Designing a minibinder against a bacterial DUF7660 domain-containing protein

Our target was a bacterial DUF7660 domain-containing protein: MNTKEINTRDDFIKFLENLSSNARNNRSEWESKDLPSYFESMASWVEDMDGYYLNQKLPVPENVNWTFIADILMAARVYE

We started from this minibinder: GSIYSEADRARLRRKLAIFEAILADKATEEDVKSDPSLPVGKVVAPTPEDRRRARRRIARIRRKLAQ

Backbone model:
Amino acid sequence: MNTKEINTRDDFIKFLENLSSNARNNRSEWESKDLPSYFESMASWVEDMDGYYLNQKLPVPENVNWTFIADILMAARVYE
Amino acid sequence: GSIYSEADRARLRRKLAIFEAILADKATEEDVKSDPSLPVGKVVAPTPEDRRRARRRIARIRRKLAQ
């Protein structure tokens, strides 16, 4: 899933539906095995997030937006 | 029973080794490029902040491996 395409409320709703299906159908690919681990991964990624954007030569988000929330949710599947 | 499979444990050990290399000043950009899911902070010439984050990740990974 390409989070750079998640720009509107409708995009984000469809993204969440797809993420739910992915979690159900591809559970073994999710390194975060339960909700506590998923939230820990979110916190860890948000702590480190500046590097994600700077490494891609993108501006670090100053405000919450749909793309940013999608980035968090995708990273939390696998981030340590 | 552990919720972490042998494949999960192998993945955790690989990530652990990279964070440990960061703290030992042995990590290279090549190490990070091999796994794009890995840490977003500086891995070469890490700042004190980068080192503190790496120590947190190491502790978390070791806790998971102990389960």

Nothing here was measured; every structure and outcome is a prediction.

So here's the deal with the first binder mutant, I3→R/R53→Q: it was predicted to bind far better than the starting design. Loop residue I3 had rested against target K33, whereas the arginine found no lasting partner. In helix 3, R53 had touched target E47 and formed a salt bridge with target D48; glutamine simply lay against that aspartate. The binder shifted, its K15 pairing with target E80, its P36 meeting target V78 and its D50 hydrogen-bonding to target N55. We can't divide the credit, and both mutations went into the current lead.

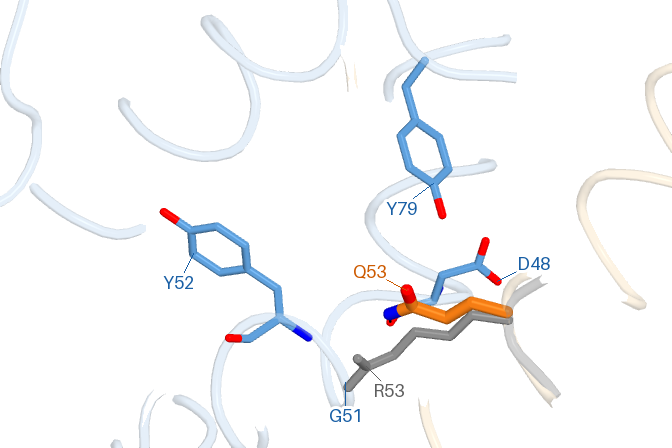
Here is R53→Q, with the old side chain gray, the new one orange, and target D48, G51, Y52 and Y79 blue. Here and below, any dashes link polar atoms that lie close in one sampled model; the text counts only contacts that most of the models share.

Taken as a pair, R3→I/Q53→K looked likely to bind far less tightly than the current lead in the predictions. Isoleucine returned to target K33, while lysine only grazed target E47 and D48. The binder shifted again, gaining salt bridges to those acids but losing its P36 and D50 contacts. Apparently, a positive charge near acids wasn't enough.

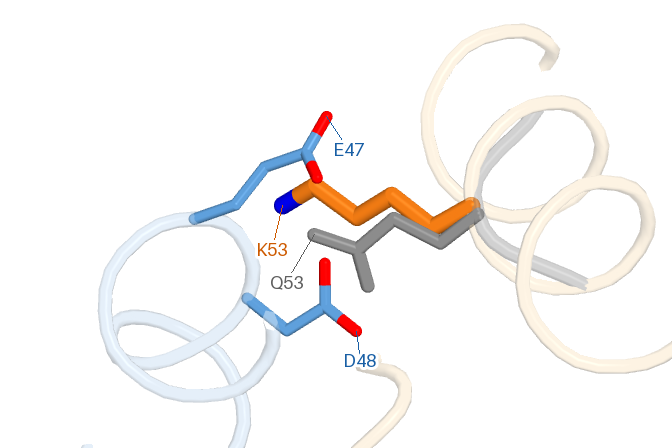
Q53→K is shown beside target E47 and D48.

The D8→E mutant was built from the current lead, and was computed to be neither appreciably stronger nor weaker. In helix 1, aspartate had lacked a stable partner, and the longer glutamate reached target K33 to form a salt bridge. Exposed ion pairs often barely repay the cost of shedding water, which may explain this. The lead stayed unchanged.

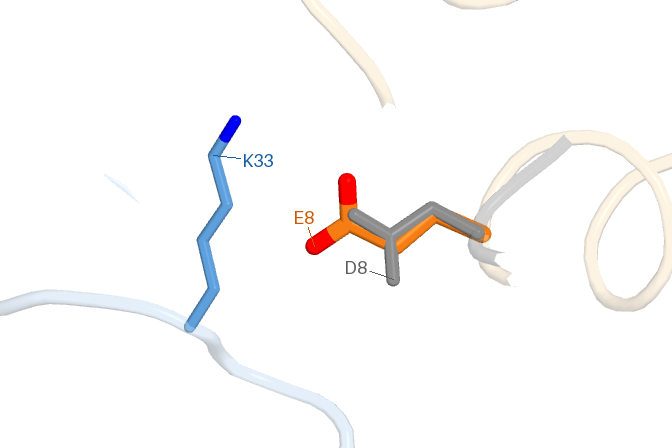
D8→E appears with target K33.

With T47→S/Q53→Y, the binder was expected to lose a great deal of affinity. Loop position 47 gave up a faint touch on target N55, and tyrosine lay against target D48, as glutamine had. Elsewhere, binder P36 and S37 came away from target V78. Perhaps the bulky ring disturbed the fit, though it wasn't tested alone.

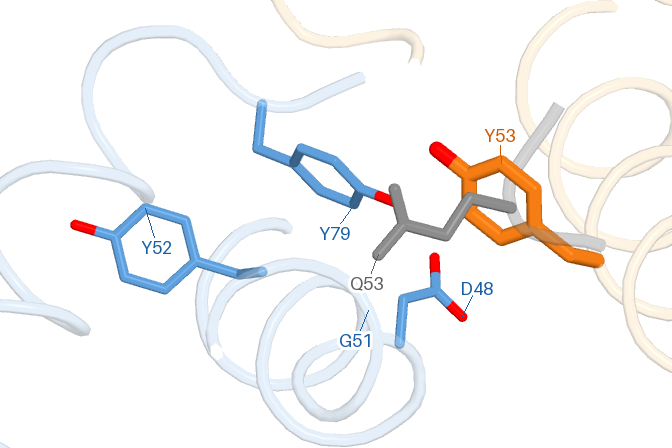
Q53→Y is drawn with target D48, G51, Y52 and Y79.

The modelled complex bearing V40→G was about as tight as with the current lead. Neither valine nor glycine held on to the target from this loop position. Binder R3 picked up a hydrogen bond to target S37 without evident benefit, and the lead stood.

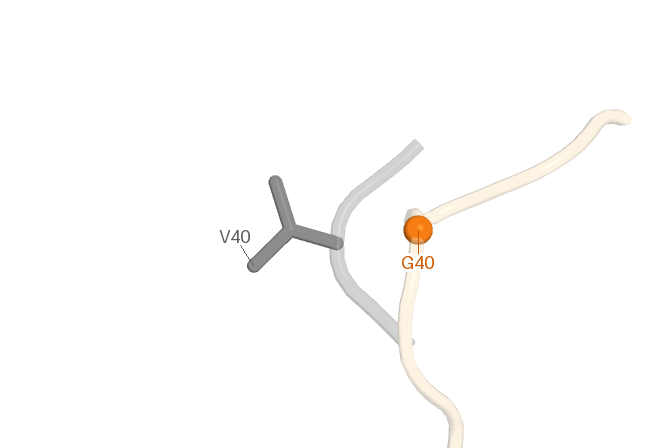
V40→G is shown with no target residue near enough to draw.

The prediction for R11→Y/P36→Y/D50→F/R57→M was severely impaired binding. In helix 1, R11 had leaned on target E31, and loop residue P36 on target V78. In helix 3, D50 had bonded to target N55, while R57 held target E80 by both charge and backbone. The mutant couldn't be placed reliably, so its contacts were unknown, but removing arginines from an acidic surface plausibly hurt.

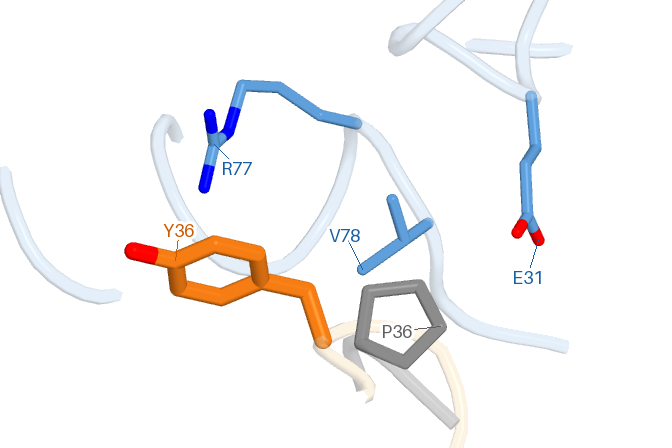
P36→Y is overlaid on the earlier pose, near target E31, R77 and V78.

Here's the deal with E30→D/D50→F: it was predicted to bind worse. Position 30, in helix 2, had no persistent contact either way. Phenylalanine still touched target N55 but couldn't supply aspartate's hydrogen bond. That may have been the cost, despite a new contact between binder E49 and target L54.

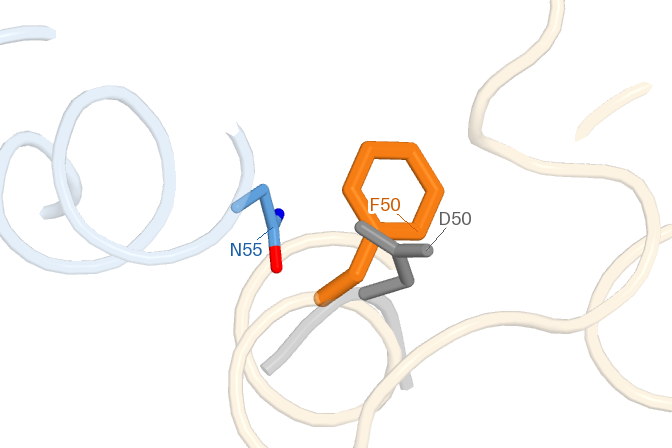
D50→F appears beside target N55.

Taken together, Q53→L/K64→Y gave a binder expected to hold far less tightly than the current lead. These helix 3 positions had rested on target D48 and E80, respectively, and no dependable arrangement emerged afterward. Greasier side chains probably made poor neighbours for those acids.

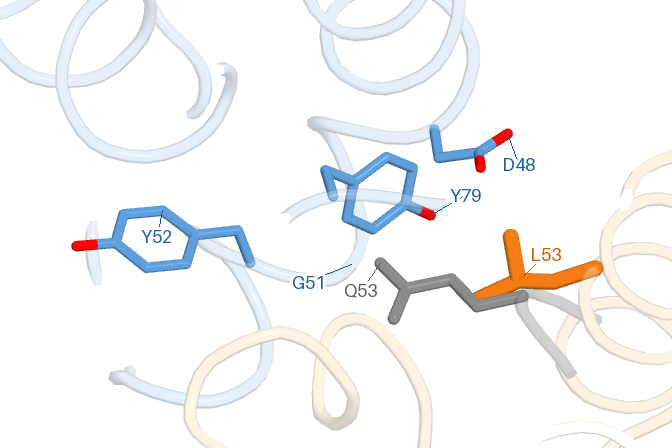
Q53→L is shown with target D48, G51, Y52 and Y79.

The D8→E/P39→E/V40→G/G41→Q mutant was built from the current lead, and was the stronger binder in the modelling. E8 again paired with target K33, and a previously idle stretch of binder loop engaged. Its E39 settled against target Y52, while target N55 received a hydrogen bond from the G40 backbone, a light touch from Q41 and packing from K42. Binder R3 also met target K33 and S37, although P36 left target V78. Since D8→E and V40→G had each been neutral alone, the gain presumably needed the other mutations or the combination. All four were carried forward.

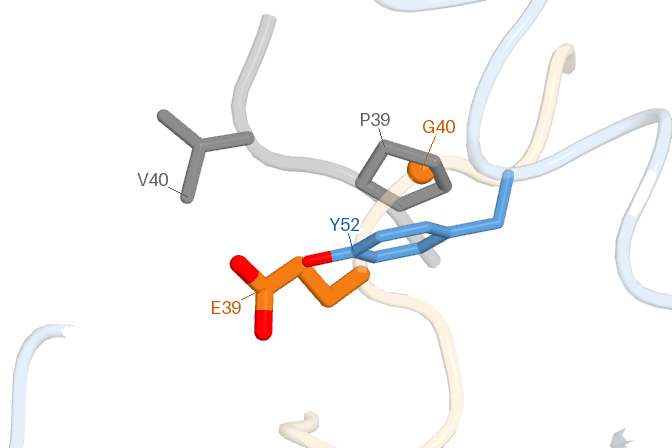
V40→G and P39→E are drawn with target Y52.

With R11→E/D50→G/I61→L/K64→I, predicted affinity fell sharply. Binder R11 had formed a salt bridge with target E31, D50 had brushed target N55, and I61 and K64 in helix 3 had pressed on target E80. No trustworthy placement remained, so repulsion between the new glutamate and target E31 is only one possible cause.

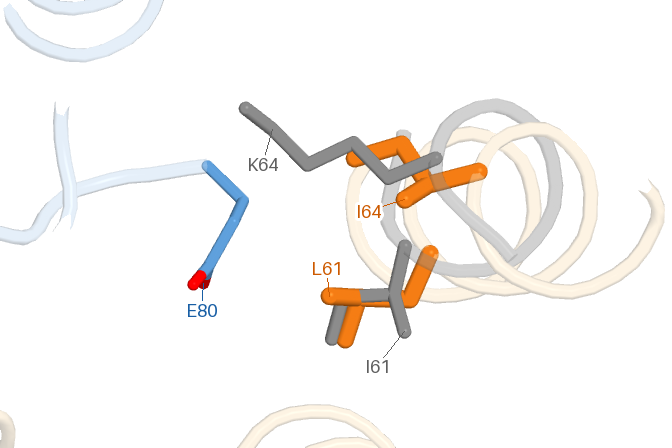
K64→I and I61→L are overlaid on the earlier pose beside target E80.

The complex bearing K15→E/R57→N was computed to be far looser than with the current lead. From helix 1, K15 had bridged target E31 and E80, and binder R57 had also gripped that E80. The mutant's position was uncertain. Reversing one charge and removing the other likely undermined the attraction to this acidic patch.

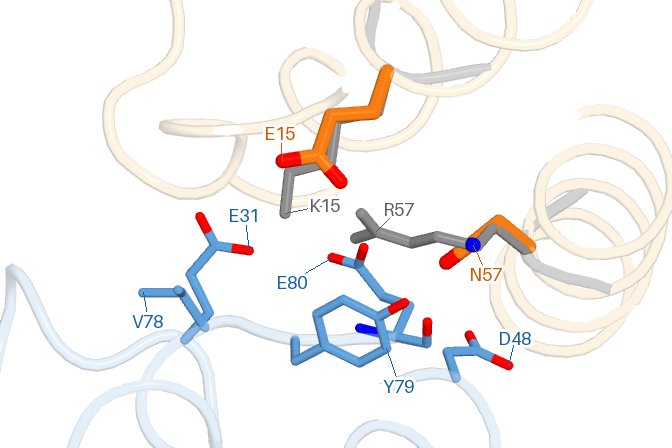
K15→E/R57→N is laid onto the earlier pose with target E31, D48, V78, Y79 and E80.

The forecast for R56→E was greatly impaired binding. This helix 3 arginine had lain along target E47 and paired with target D48. Glutamate put a negative charge beside both. Here we can blame a single mutation, probably through lost attraction compounded by repulsion.

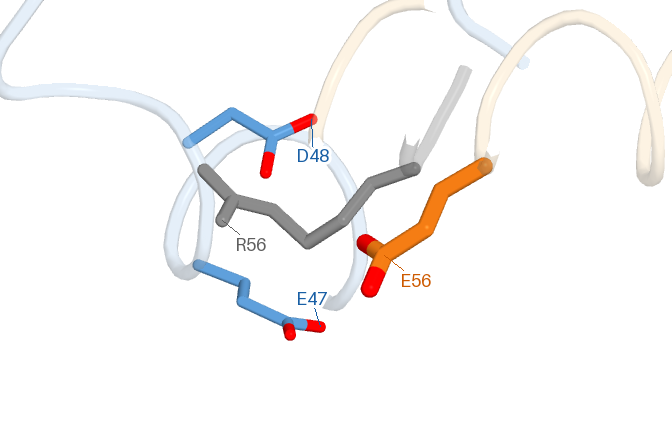
R56→E is shown with target E47 and D48.

So what about D50→E/R57→E? It was predicted to bind far worse, with no clear way of sitting on the target. Binder D50 had only skimmed target N55, whereas R57 had lain against target Y79 and held target E80. That makes the charge reversal the likelier cause, though it wasn't isolated.

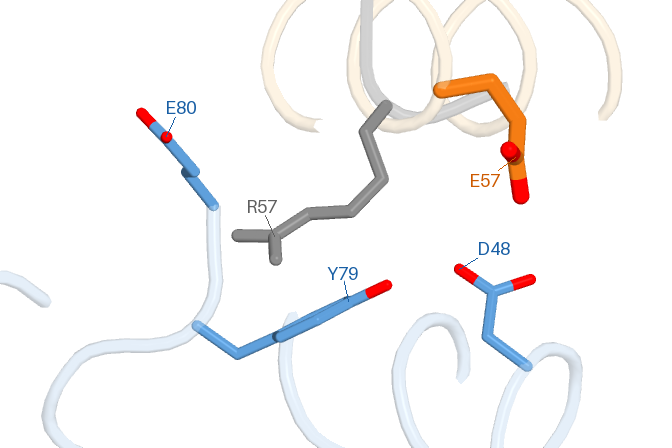
R57→E appears with target D48, Y79 and E80.

Taken alone, R60→L was expected to bind far less tightly than the current lead. From helix 3, arginine had formed salt bridges with target E47 and D48, and hydrogen bonds with target S44 and the target's E80 backbone. Leucine's side chain can do none of that, which may be why no convincing complex emerged.

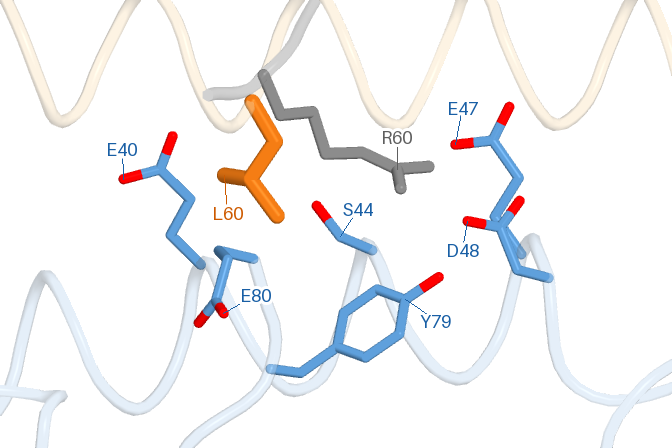
R60→L is drawn among target E40, S44, E47, D48, Y79 and E80.

Built from the current lead, E39→L/G40→A/K42→Y/K64→R was the weaker binder by prediction. The mutated loop let go of target Y52 and kept only a glancing touch on target N55. Position 64 moved from target E80 to target E40 and S44, and binder R3 lost its hold on target K33, D34 and S37. New hydrogen bonds from binder Y4 and E8 apparently didn't compensate.

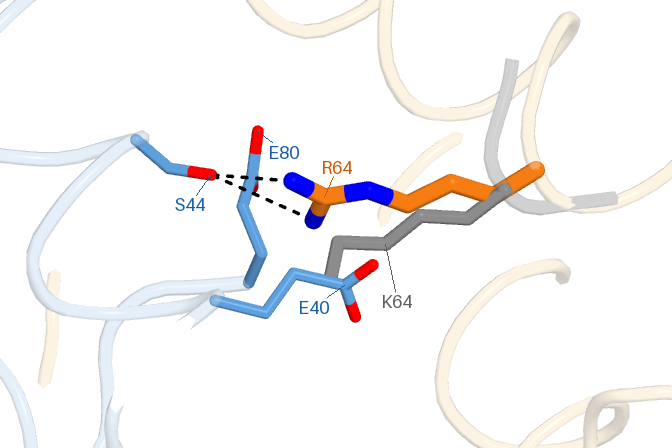
K64→R is shown with target E40, S44 and E80.

The R56→V mutant was predicted to lose much of its affinity. Arginine had engaged target E47 and D48, and with valine the binder couldn't be positioned with any certainty. Valine is uncharged, so this suggests that losing the arginine was costly even without repulsion.

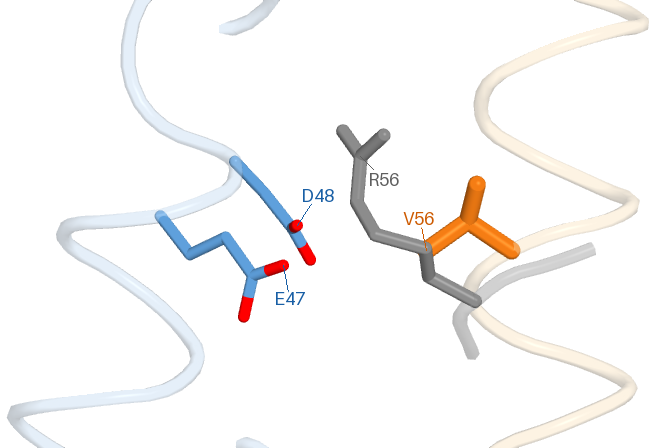
R56→V appears beside target E47 and D48.

The modelled complex bearing K15→R was tighter than with the current lead. Arginine kept lysine's salt bridges to target E31 and E80, but gave up its packing on that E80 and its hydrogen bond to the target's V78 backbone. Meanwhile, binder P36 returned to target V78, and binder R57 nestled against target E80. Arginine's broader charged group may have spanned the acids more comfortably. This became the current lead.

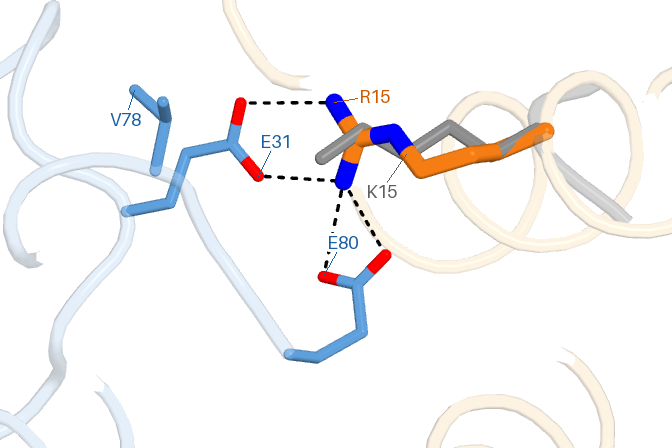
K15→R is drawn with target E31, V78 and E80.

The computed result for R15→V/R57→M was heavily impaired binding. Both arginines had paired with target E80, and R15 with target E31 as well. The mutant's placement was unresolved, but hydrophobic side chains cannot form those salt bridges, which probably explains the loss.

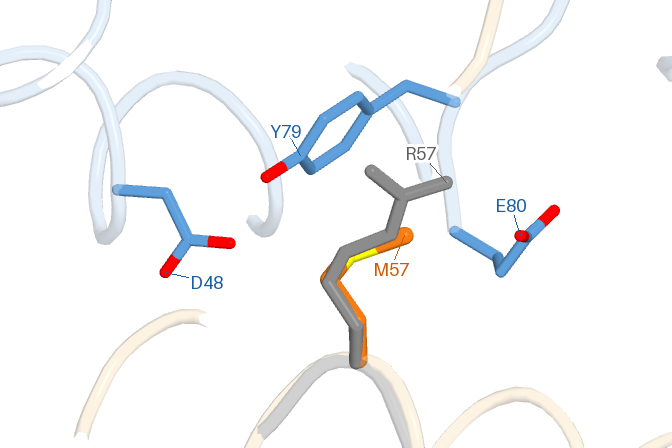
R57→M is overlaid on the earlier pose near target D48, Y79 and E80.

The best design overall carried I3→R/D8→E/K15→R/P39→E/V40→G/G41→Q/R53→Q. Its interface was modelled with confidence, and it was predicted to bind far better than the start.

Here is its sequence: GSRYSEAERARLRRRLAIFEAILADKATEEDVKSDPSLEGQKVVAPTPEDRRQARRRIARIRRKLAQ

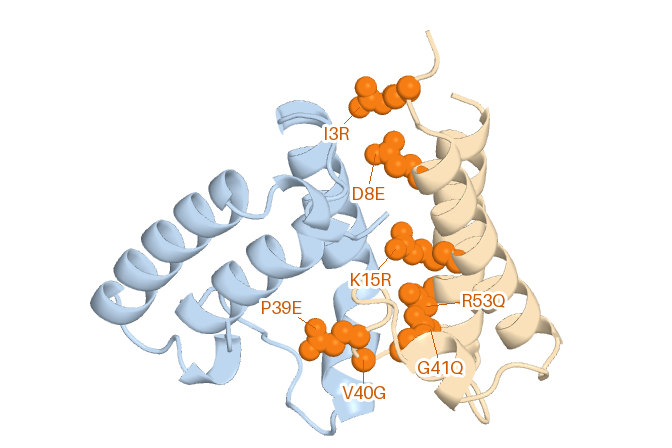
The whole final complex shows the target in pale blue and the binder in pale orange, with side chains that differ from the start as orange spheres.

So what did this target want? The predictions favored arginines facing its acids: binder R56 and R60 at target E47 and D48, and binder R15 between target E31 and E80. Single mutations supported each. Binder R11 at target E31, and R57, I61 and K64 around target E80, also looked worth keeping, although they were only changed in combinations.

Around that core, again judging from combinations, the predictions favored arginine at binder position 3, neutral glutamine at 53, and a loop with E39, G40 and K42 reaching target Y52 and N55. They gave little reward for simply adding a salt bridge to target K33, and went against mutants with lysine, leucine or tyrosine at binder position 53. Above all, they favored keeping acidic and hydrophobic side chains out of the positions where the binder's arginines met the target's acids.